# Reshaping a nanobody against a Rap1a immunity protein domain

An arginine projects from one helix of the target, and in the starting model a glutamate and an aspartate of the nanobody both pair with it. Beside it lies a largely nonpolar helical surface, bordered by a short loop. The target is a Rap1a immunity protein domain-containing protein from Hyphomicrobiales. Every structure and outcome described here is computed, and none is measured.

Target sequence: MPHLPRLSSGRSQALGLALSLLAGTQANAQSAGDVLDKMTPEQSTSYINGVVEGLAYARWLQDKPDRTGMACIYDWNYGDDAKANSRRLIAWLERHPDKPVGALVHTLIKKDCGA

Starting nanobody: EVQLLESGGGLVQPGGSLRLSCAASGRTSTVKHMAWFRQAPGKERELVSEIILLGVIDYADSVKGRFTISRDNSKNTLYLQMNSLKPEDTAVYYCNAKKLSGGGLYSYWGQGTLVTVSS

Backbone model:
Amino acid sequence: MPHLPRLSSGRSQALGLALSLLAGTQANAQSAGDVLDKMTPEQSTSYINGVVEGLAYARWLQDKPDRTGMACIYDWNYGDDAKANSRRLIAWLERHPDKPVGALVHTLIKKDCGA
Amino acid sequence: EVQLLESGGGLVQPGGSLRLSCAASGRTSTVKHMAWFRQAPGKERELVSEIILLGVIDYADSVKGRFTISRDNSKNTLYLQMNSLKPEDTAVYYCNAKKLSGGGLYSYWGQGTLVTVSS
Repeated sequence: MPHLPRLSSGRSQALGLALSLLAGTQANAQSAGDVLDKMTPEQSTSYINGVVEGLAYARWLQDKPDRTGMACIYDWNYGDDAKANSRRLIAWLERHPDKPVGALVHTLIKKDCGA
Repeated sequence: EVQLLESGGGLVQPGGSLRLSCAASGRTSTVKHMAWFRQAPGKERELVSEIILLGVIDYADSVKGRFTISRDNSKNTLYLQMNSLKPEDTAVYYCNAKKLSGGGLYSYWGQGTLVTVSS
């Protein structure tokens, strides 16, 4: 008696489940709206600081062994002008709730610290 | 929706101190911006102090060194410690919160608490 239809059924079901799982989750950059509206103040602070430090490290990877760009980005976020820079960033995020935080932070850092 | 309730106002002599409280309730877990404003008789409402995201705190020049803003997230309460009070500090003090929701920036206000600085 032929019984290959059972094997075909099983394979089709396994493929369907795998595709459904992959299609059901997509990693997306957090928008300014996500950070401002859906996170606590502590979460938002950690996320934004992580983005800035990631940009600083990426700048180091681009410029090494020159540390000037990376140091500028660290000082931008933690140095004497950090308060003013944070205020500008928060206003910028509030005006662009649909844009990724990484792009918005990069725009201000590029203006102040170059590319 | 955020509701704000101020307390702690009263009559105090020049040089005295008061501590204002603002109890926040409702959907407060994502509120990033809180502030104190005041409105003296015949004047426009003005910013006194604010706390915003990233730990940024600002004060109006007229109150720097005398007033201290703080926020206790575990109690959802904003405070204003007012020291070395002067007659020109007499005003109704308002708590303010700003929240981004659904792509819009919304502002919520308390009803105010009166501070009178007089002999």

Numbering runs sequentially along each chain and follows no antibody scheme. All replacements are in the binder, and each mutant is built from and compared with the current lead, initially the starting nanobody.

## The binder loops near target Asp37 and Lys83

The first mutant is p.Ser101Pro, at a CDR3 serine that only grazes target Asp37. Benchmarked against the current lead, it ranks lower for predicted binding and is dropped. It has no reliable modelled pose. Proline may restrict the loop beside binder Gly102, whose backbone hydrogen-bonds to Asp37.

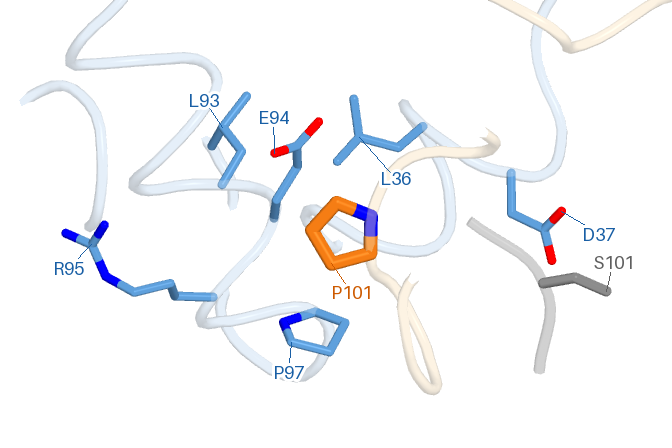
The p.Ser101Pro mutant laid onto the earlier pose near target Leu36, Asp37 and Glu94, with the old side chain gray, the new one orange and target residues blue. The close-ups each come from a single predicted structure, whose polar contacts are dashed; the text goes by what most predictions agree on, which may be fewer bonds.

In CDR1, p.Ser29Arg replaces a serine that skims target Met39, Thr40 and Pro41. Predicted binding improves, and this mutant becomes the current lead. Arg29 hydrogen-bonds to the backbone of target Lys38 and rests against Thr40, plausibly because its length lets it reach further along this loop.

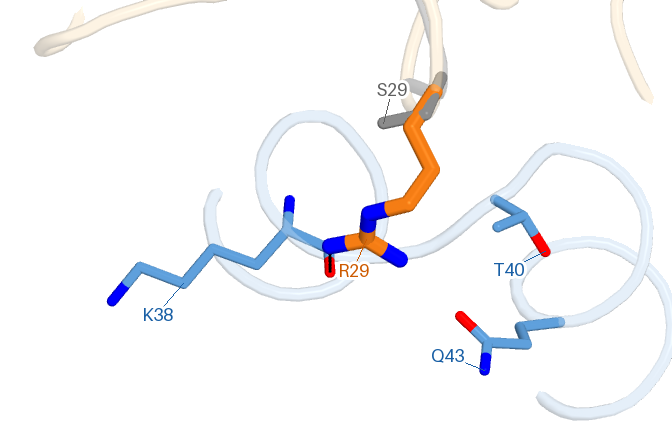
The p.Ser29Arg replacement with target Lys38, Thr40 and Gln43.

The double mutant p.Thr30Leu + p.Asp58Trp alters two polar residues. Thr30 in CDR1 lies along target Asp37, Lys38 and Met39 and hydrogen-bonds to the Asp37 backbone, while Asp58 in CDR2 forms salt bridges with target Lys83 and Arg87. The mutant shows greatly reduced predicted binding and is discarded. No dependable pose emerges. Losing the hydroxyl or the negative charge could each be costly, but their effects cannot be separated.

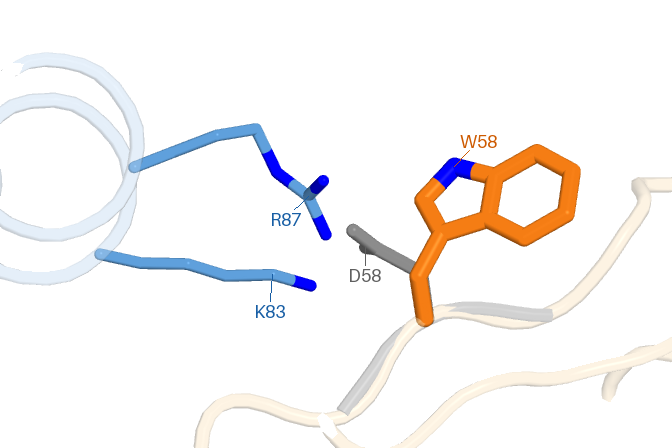
The p.Asp58Trp replacement, laid onto the earlier pose, with target Lys83 and Arg87.

Next, p.Ile57Leu changes a CDR2 residue whose backbone hydrogen-bonds to target Lys83. Against the current lead, it ranks far lower for predicted binding and is set aside. The mutant cannot be placed with confidence. Leucine offers the same backbone groups, so the contacts do not explain the loss.

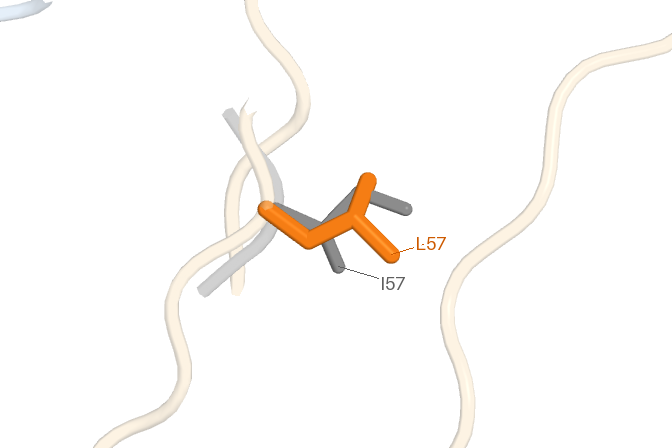
The p.Ile57Leu replacement, with no target residue close enough to be drawn.

## The helical face around target Ile90 and Glu94

The CDR1 histidine replaced in p.His33Arg has no persistent contact with the target. Predicted binding improves greatly, making this the current lead. Arg33 lies against target Glu94 and forms a salt bridge with it, the likely source of the gain. Elsewhere, binder Val56 gains contact with target Ser86, while the pairing of binder Glu50 with Arg87, the bond from binder Ile57 to Lys83 and the contact of binder Lys32 with Thr40 all lapse.

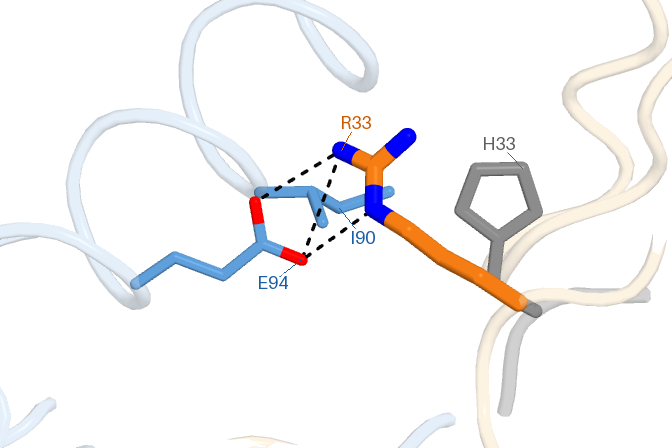
The p.His33Arg replacement with target Ile90 and Glu94.

In CDR3, p.Leu105Ala shortens a leucine that also leans on target Glu94. The mutant shows much weaker predicted binding and is not kept. Ala105 makes no lasting target contact, suggesting that something in the leucine's size or shape is needed.

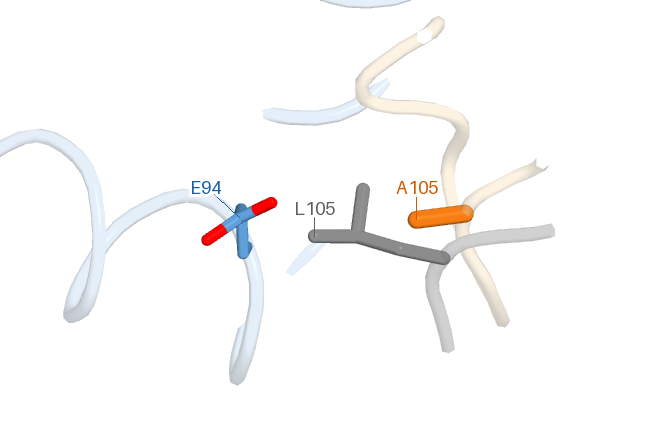
The p.Leu105Ala replacement with target Glu94.

Two replacements arrive together in p.Arg29His + p.Leu54Phe. Arg29 engages target Lys38 and Thr40, while Leu54 in CDR2 nestles among target Thr45, Ile48, Ser86 and Ile90, with a backbone hydrogen bond to Lys83. This mutant ranks below the current lead for predicted binding, so neither change is retained. His29 merely brushes the target loop, Phe54 keeps the leucine's partners, and binder Val56 loses target Ser86. Either replacement could be responsible.

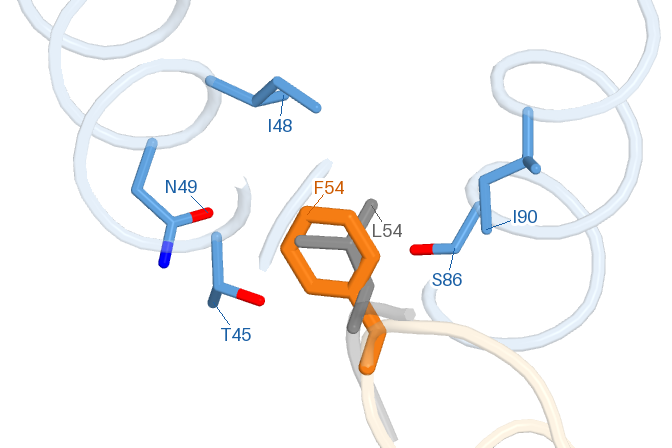
The p.Leu54Phe replacement with target Thr45, Ile48, Asn49, Ser86 and Ile90.

With p.Leu105Ile, the leucine against target Glu94 gives way to its isomer. Predicted binding deteriorates sharply, and leucine stays. Ile105 still touches Glu94, although binder Val56 loses target Arg87. The contacts explain little here, but together with the alanine result this suggests that leucine's particular shape matters, perhaps in supporting CDR3.

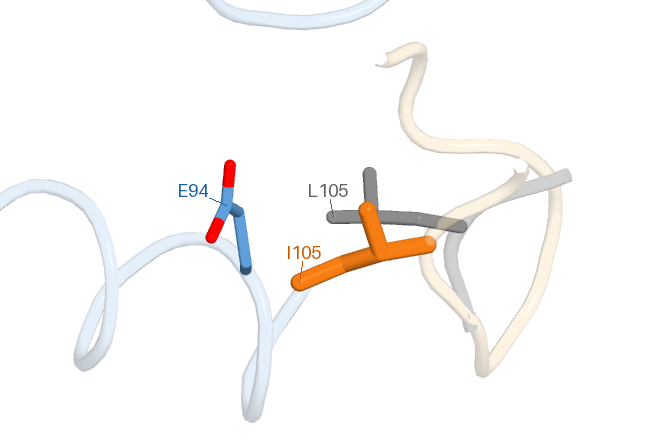
The p.Leu105Ile replacement with target Glu94.

The mutant p.Leu53Phe + p.Leu100Phe introduces aromatic rings in CDR2 and CDR3. Leu53 touches target Pro41, Ser44 and Ile90, and Leu100 touches target Leu36. It shows greatly improved predicted binding and becomes the current lead. Phe53 keeps the old partners and adds target Leu36 and Ile48, while Phe100 spans Leu36, Glu94 and Pro97. Binder Lys32 gains a hydrogen bond to the target Val35 backbone, and binder Gly102 regains its bond to Asp37. The broader rings probably cover this nonpolar surface more fully, though the credit belongs to the pair.

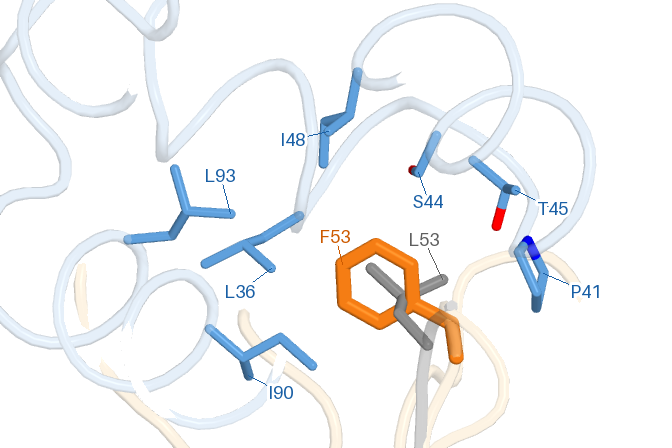
The p.Leu53Phe replacement with target Leu36, Pro41, Ser44, Ile48, Ile90 and their neighbours.

By now, the residue replaced in p.Ile57Pro only grazes target Arg87. Benchmarked against the current lead, the mutant ranks far lower for predicted binding and is dropped. Pro57 brushes target Lys83, and the surrounding contacts shift. Binder Arg33 gains target Ile90 and binder Ile52 gains Ser86 and Arg87, but binder Phe53, Leu54 and Val56 lose target Leu36, Ile90 and Arg87, respectively. Proline may distort the CDR2 backbone.

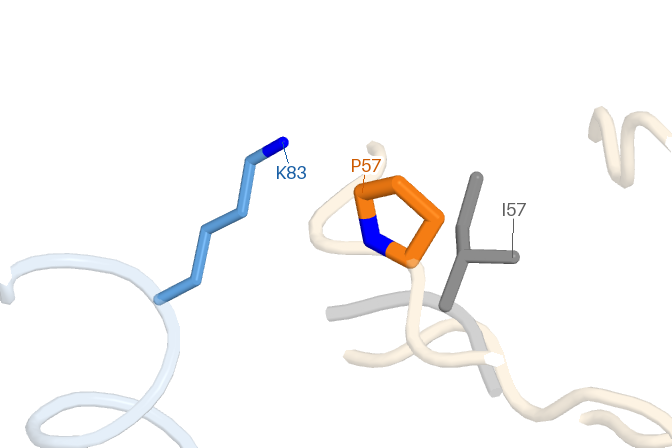
The p.Ile57Pro replacement with target Lys83.

In p.Phe100Lys, a charged chain replaces the ring lying across target Leu36, Glu94 and Pro97. Predicted binding deteriorates greatly, so phenylalanine remains. Lys100 contacts only target Asp37, and the hydrogen bonds from binder Lys32 to Val35 and binder Gly102 to Asp37 disappear. Despite the acidic residues nearby, this spot appears to favor nonpolar coverage.

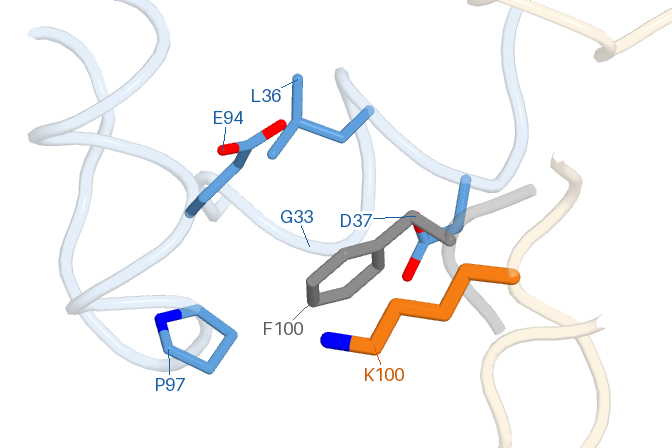
The p.Phe100Lys replacement with target Gly33, Leu36, Asp37, Glu94 and Pro97.

## CDR1 at the target loop and CDR2 at the helices

The replacement p.Lys32Gly removes a CDR1 side chain that hydrogen-bonds to the backbone of target Val35, Leu36 and Met39 and rests on Leu36 and Pro41. The mutant shows greatly reduced predicted binding and is discarded. Gly32 holds no steady contact, and binder Val56 loses target Arg87. The lysine's amino group probably caps carbonyl oxygens exposed where the target helix ends.

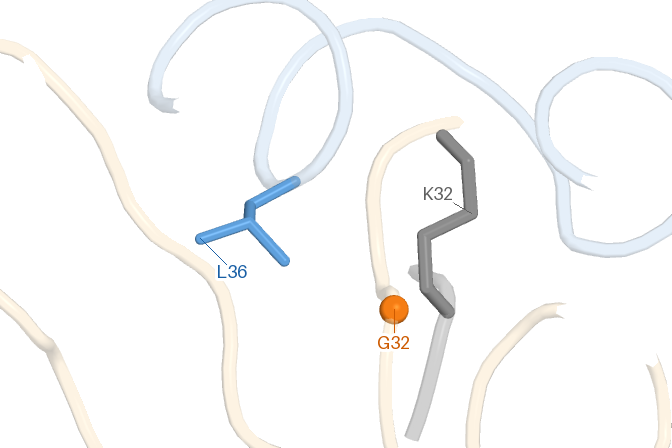
The p.Lys32Gly replacement near target Leu36, with the old binder laid onto the new pose.

The reversion p.Arg29Ser exchanges the arginine at target Lys38 and Thr40 for the original serine. It ranks about level with the current lead for predicted binding, and arginine is retained. Ser29 again only skims target Met39, Thr40 and Pro41. The arginine's earlier advantage may matter less now that other contacts hold the complex.

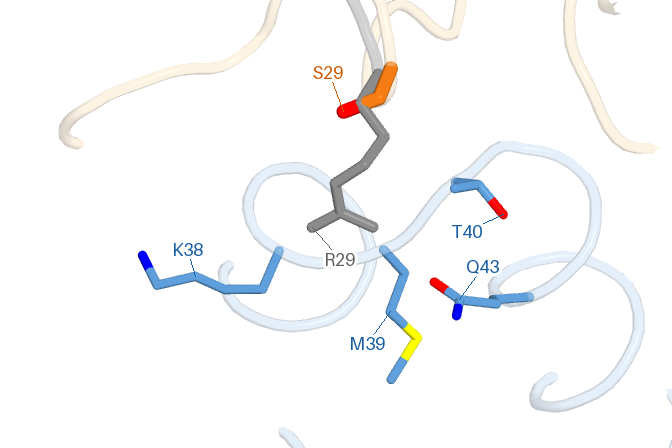
The p.Arg29Ser replacement with target Lys38, Met39, Thr40 and Gln43.

With p.Lys32Asn, a short amide replaces the lysine bonded to the backbone of target Val35, Leu36 and Met39. Predicted binding deteriorates, and lysine stays. Asn32 only lightly touches target Leu36 and Pro41. Like glycine, it seems to lack the reach and charge that this backbone site favors.

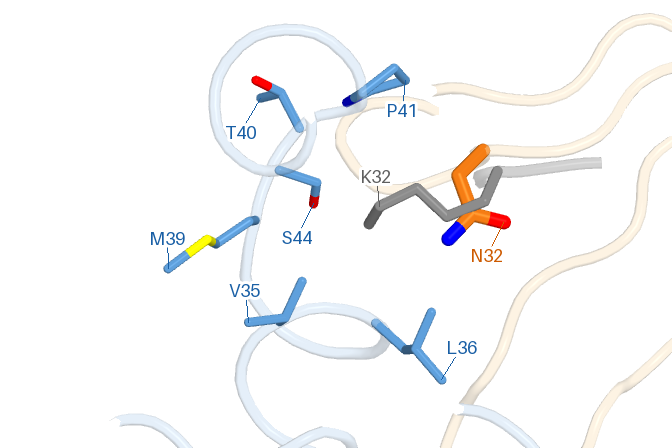
The p.Lys32Asn replacement with target Val35, Leu36, Met39, Pro41 and their neighbours.

The mutant p.Ile57Trp puts a large ring where isoleucine grazes target Arg87. It shows essentially unchanged predicted binding and is not carried forward. Trp57 makes only glancing contact with target Lys83 and Arg87, so its bulk apparently adds little to the interface.

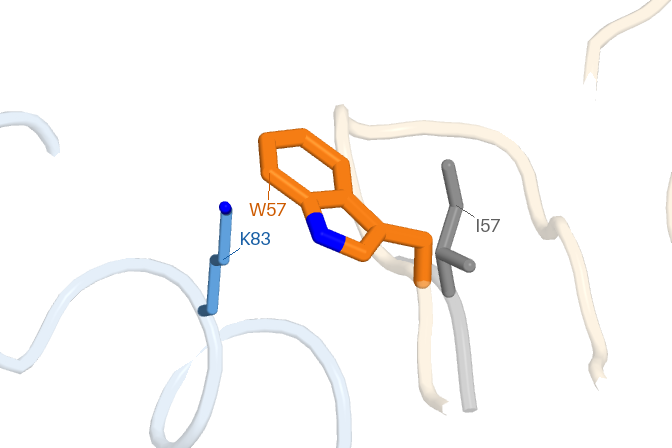
The p.Ile57Trp replacement with target Lys83.

On its own, p.Leu54Phe enlarges the residue seated among target Thr45, Ile48, Ser86 and Ile90. Against the current lead, it ranks far lower for predicted binding and is dropped. Phe54 gains target Asn49 and a backbone hydrogen bond to Thr45 but loses Ile90, and binder Lys32 loses its bond to Val35. The ring probably fits less well than leucine, which would also be consistent with the earlier double mutant.

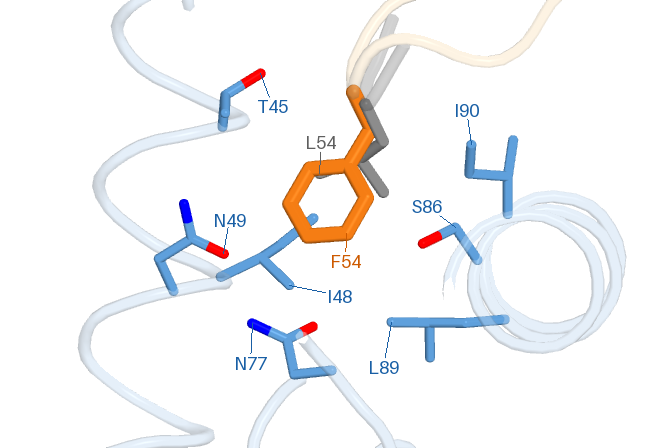
The p.Leu54Phe replacement with target Thr45, Ile48, Asn49, Ser86, Ile90 and their neighbours.

In p.Ile57Thr, a smaller polar residue replaces the isoleucine at the edge of target Arg87. Predicted binding stays about the same, and the current lead stands. Thr57 just brushes target Lys83 and Arg87, suggesting again that this side chain contributes little directly.

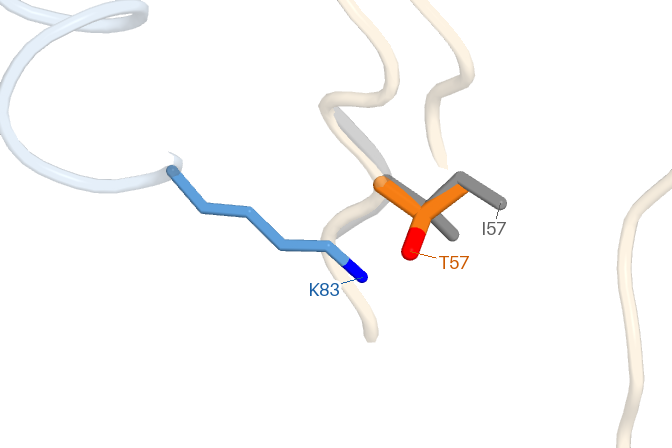
The p.Ile57Thr replacement with target Lys83.

## The complete interface

The best design is p.Ser29Arg + p.His33Arg + p.Leu53Phe + p.Leu100Phe. Its predicted binding is far better than that of the starting nanobody, and its interface is modelled with confidence.

Final nanobody: EVQLLESGGGLVQPGGSLRLSCAASGRTRTVKRMAWFRQAPGKERELVSEIIFLGVIDYADSVKGRFTISRDNSKNTLYLQMNSLKPEDTAVYYCNAKKFSGGGLYSYWGQGTLVTVSS

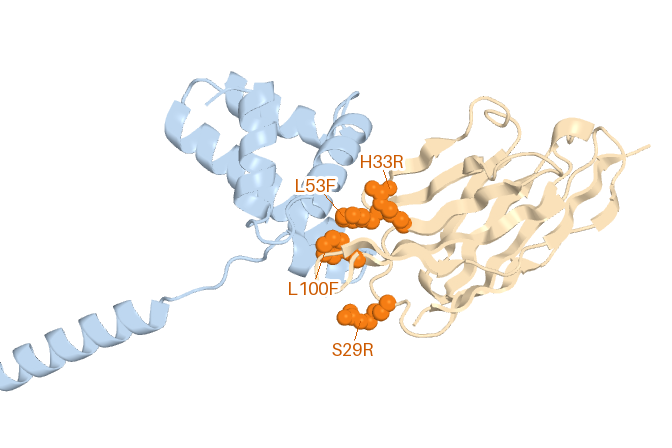
The final complex, with the target pale blue, the binder pale orange and side chains that differ from the start shown as orange spheres.

The predictions favor a nonpolar core with well-placed charges around it. Binder Phe53 and Phe100, introduced together, cover target Leu36 and the surface extending to Ile48, Ile90 and Pro97, while Leu54 fits beside them at Thr45 and Ser86. Binder position 32 favors lysine, which reaches the target backbone, and position 33 favors arginine opposite target Glu94. Binder Thr30 along the target loop and Asp58 at Arg87 are prudent to keep, though they are tested only together. Binder Arg29 helps early but appears dispensable later.

The predictions disfavor shortening Lys32, putting lysine at 100, enlarging Leu54 to phenylalanine, and exchanging Leu105 for alanine or isoleucine. Position 57 accepts threonine or tryptophan in the final design, although leucine fares poorly in an earlier one. Proline is best avoided at both 57 and 101.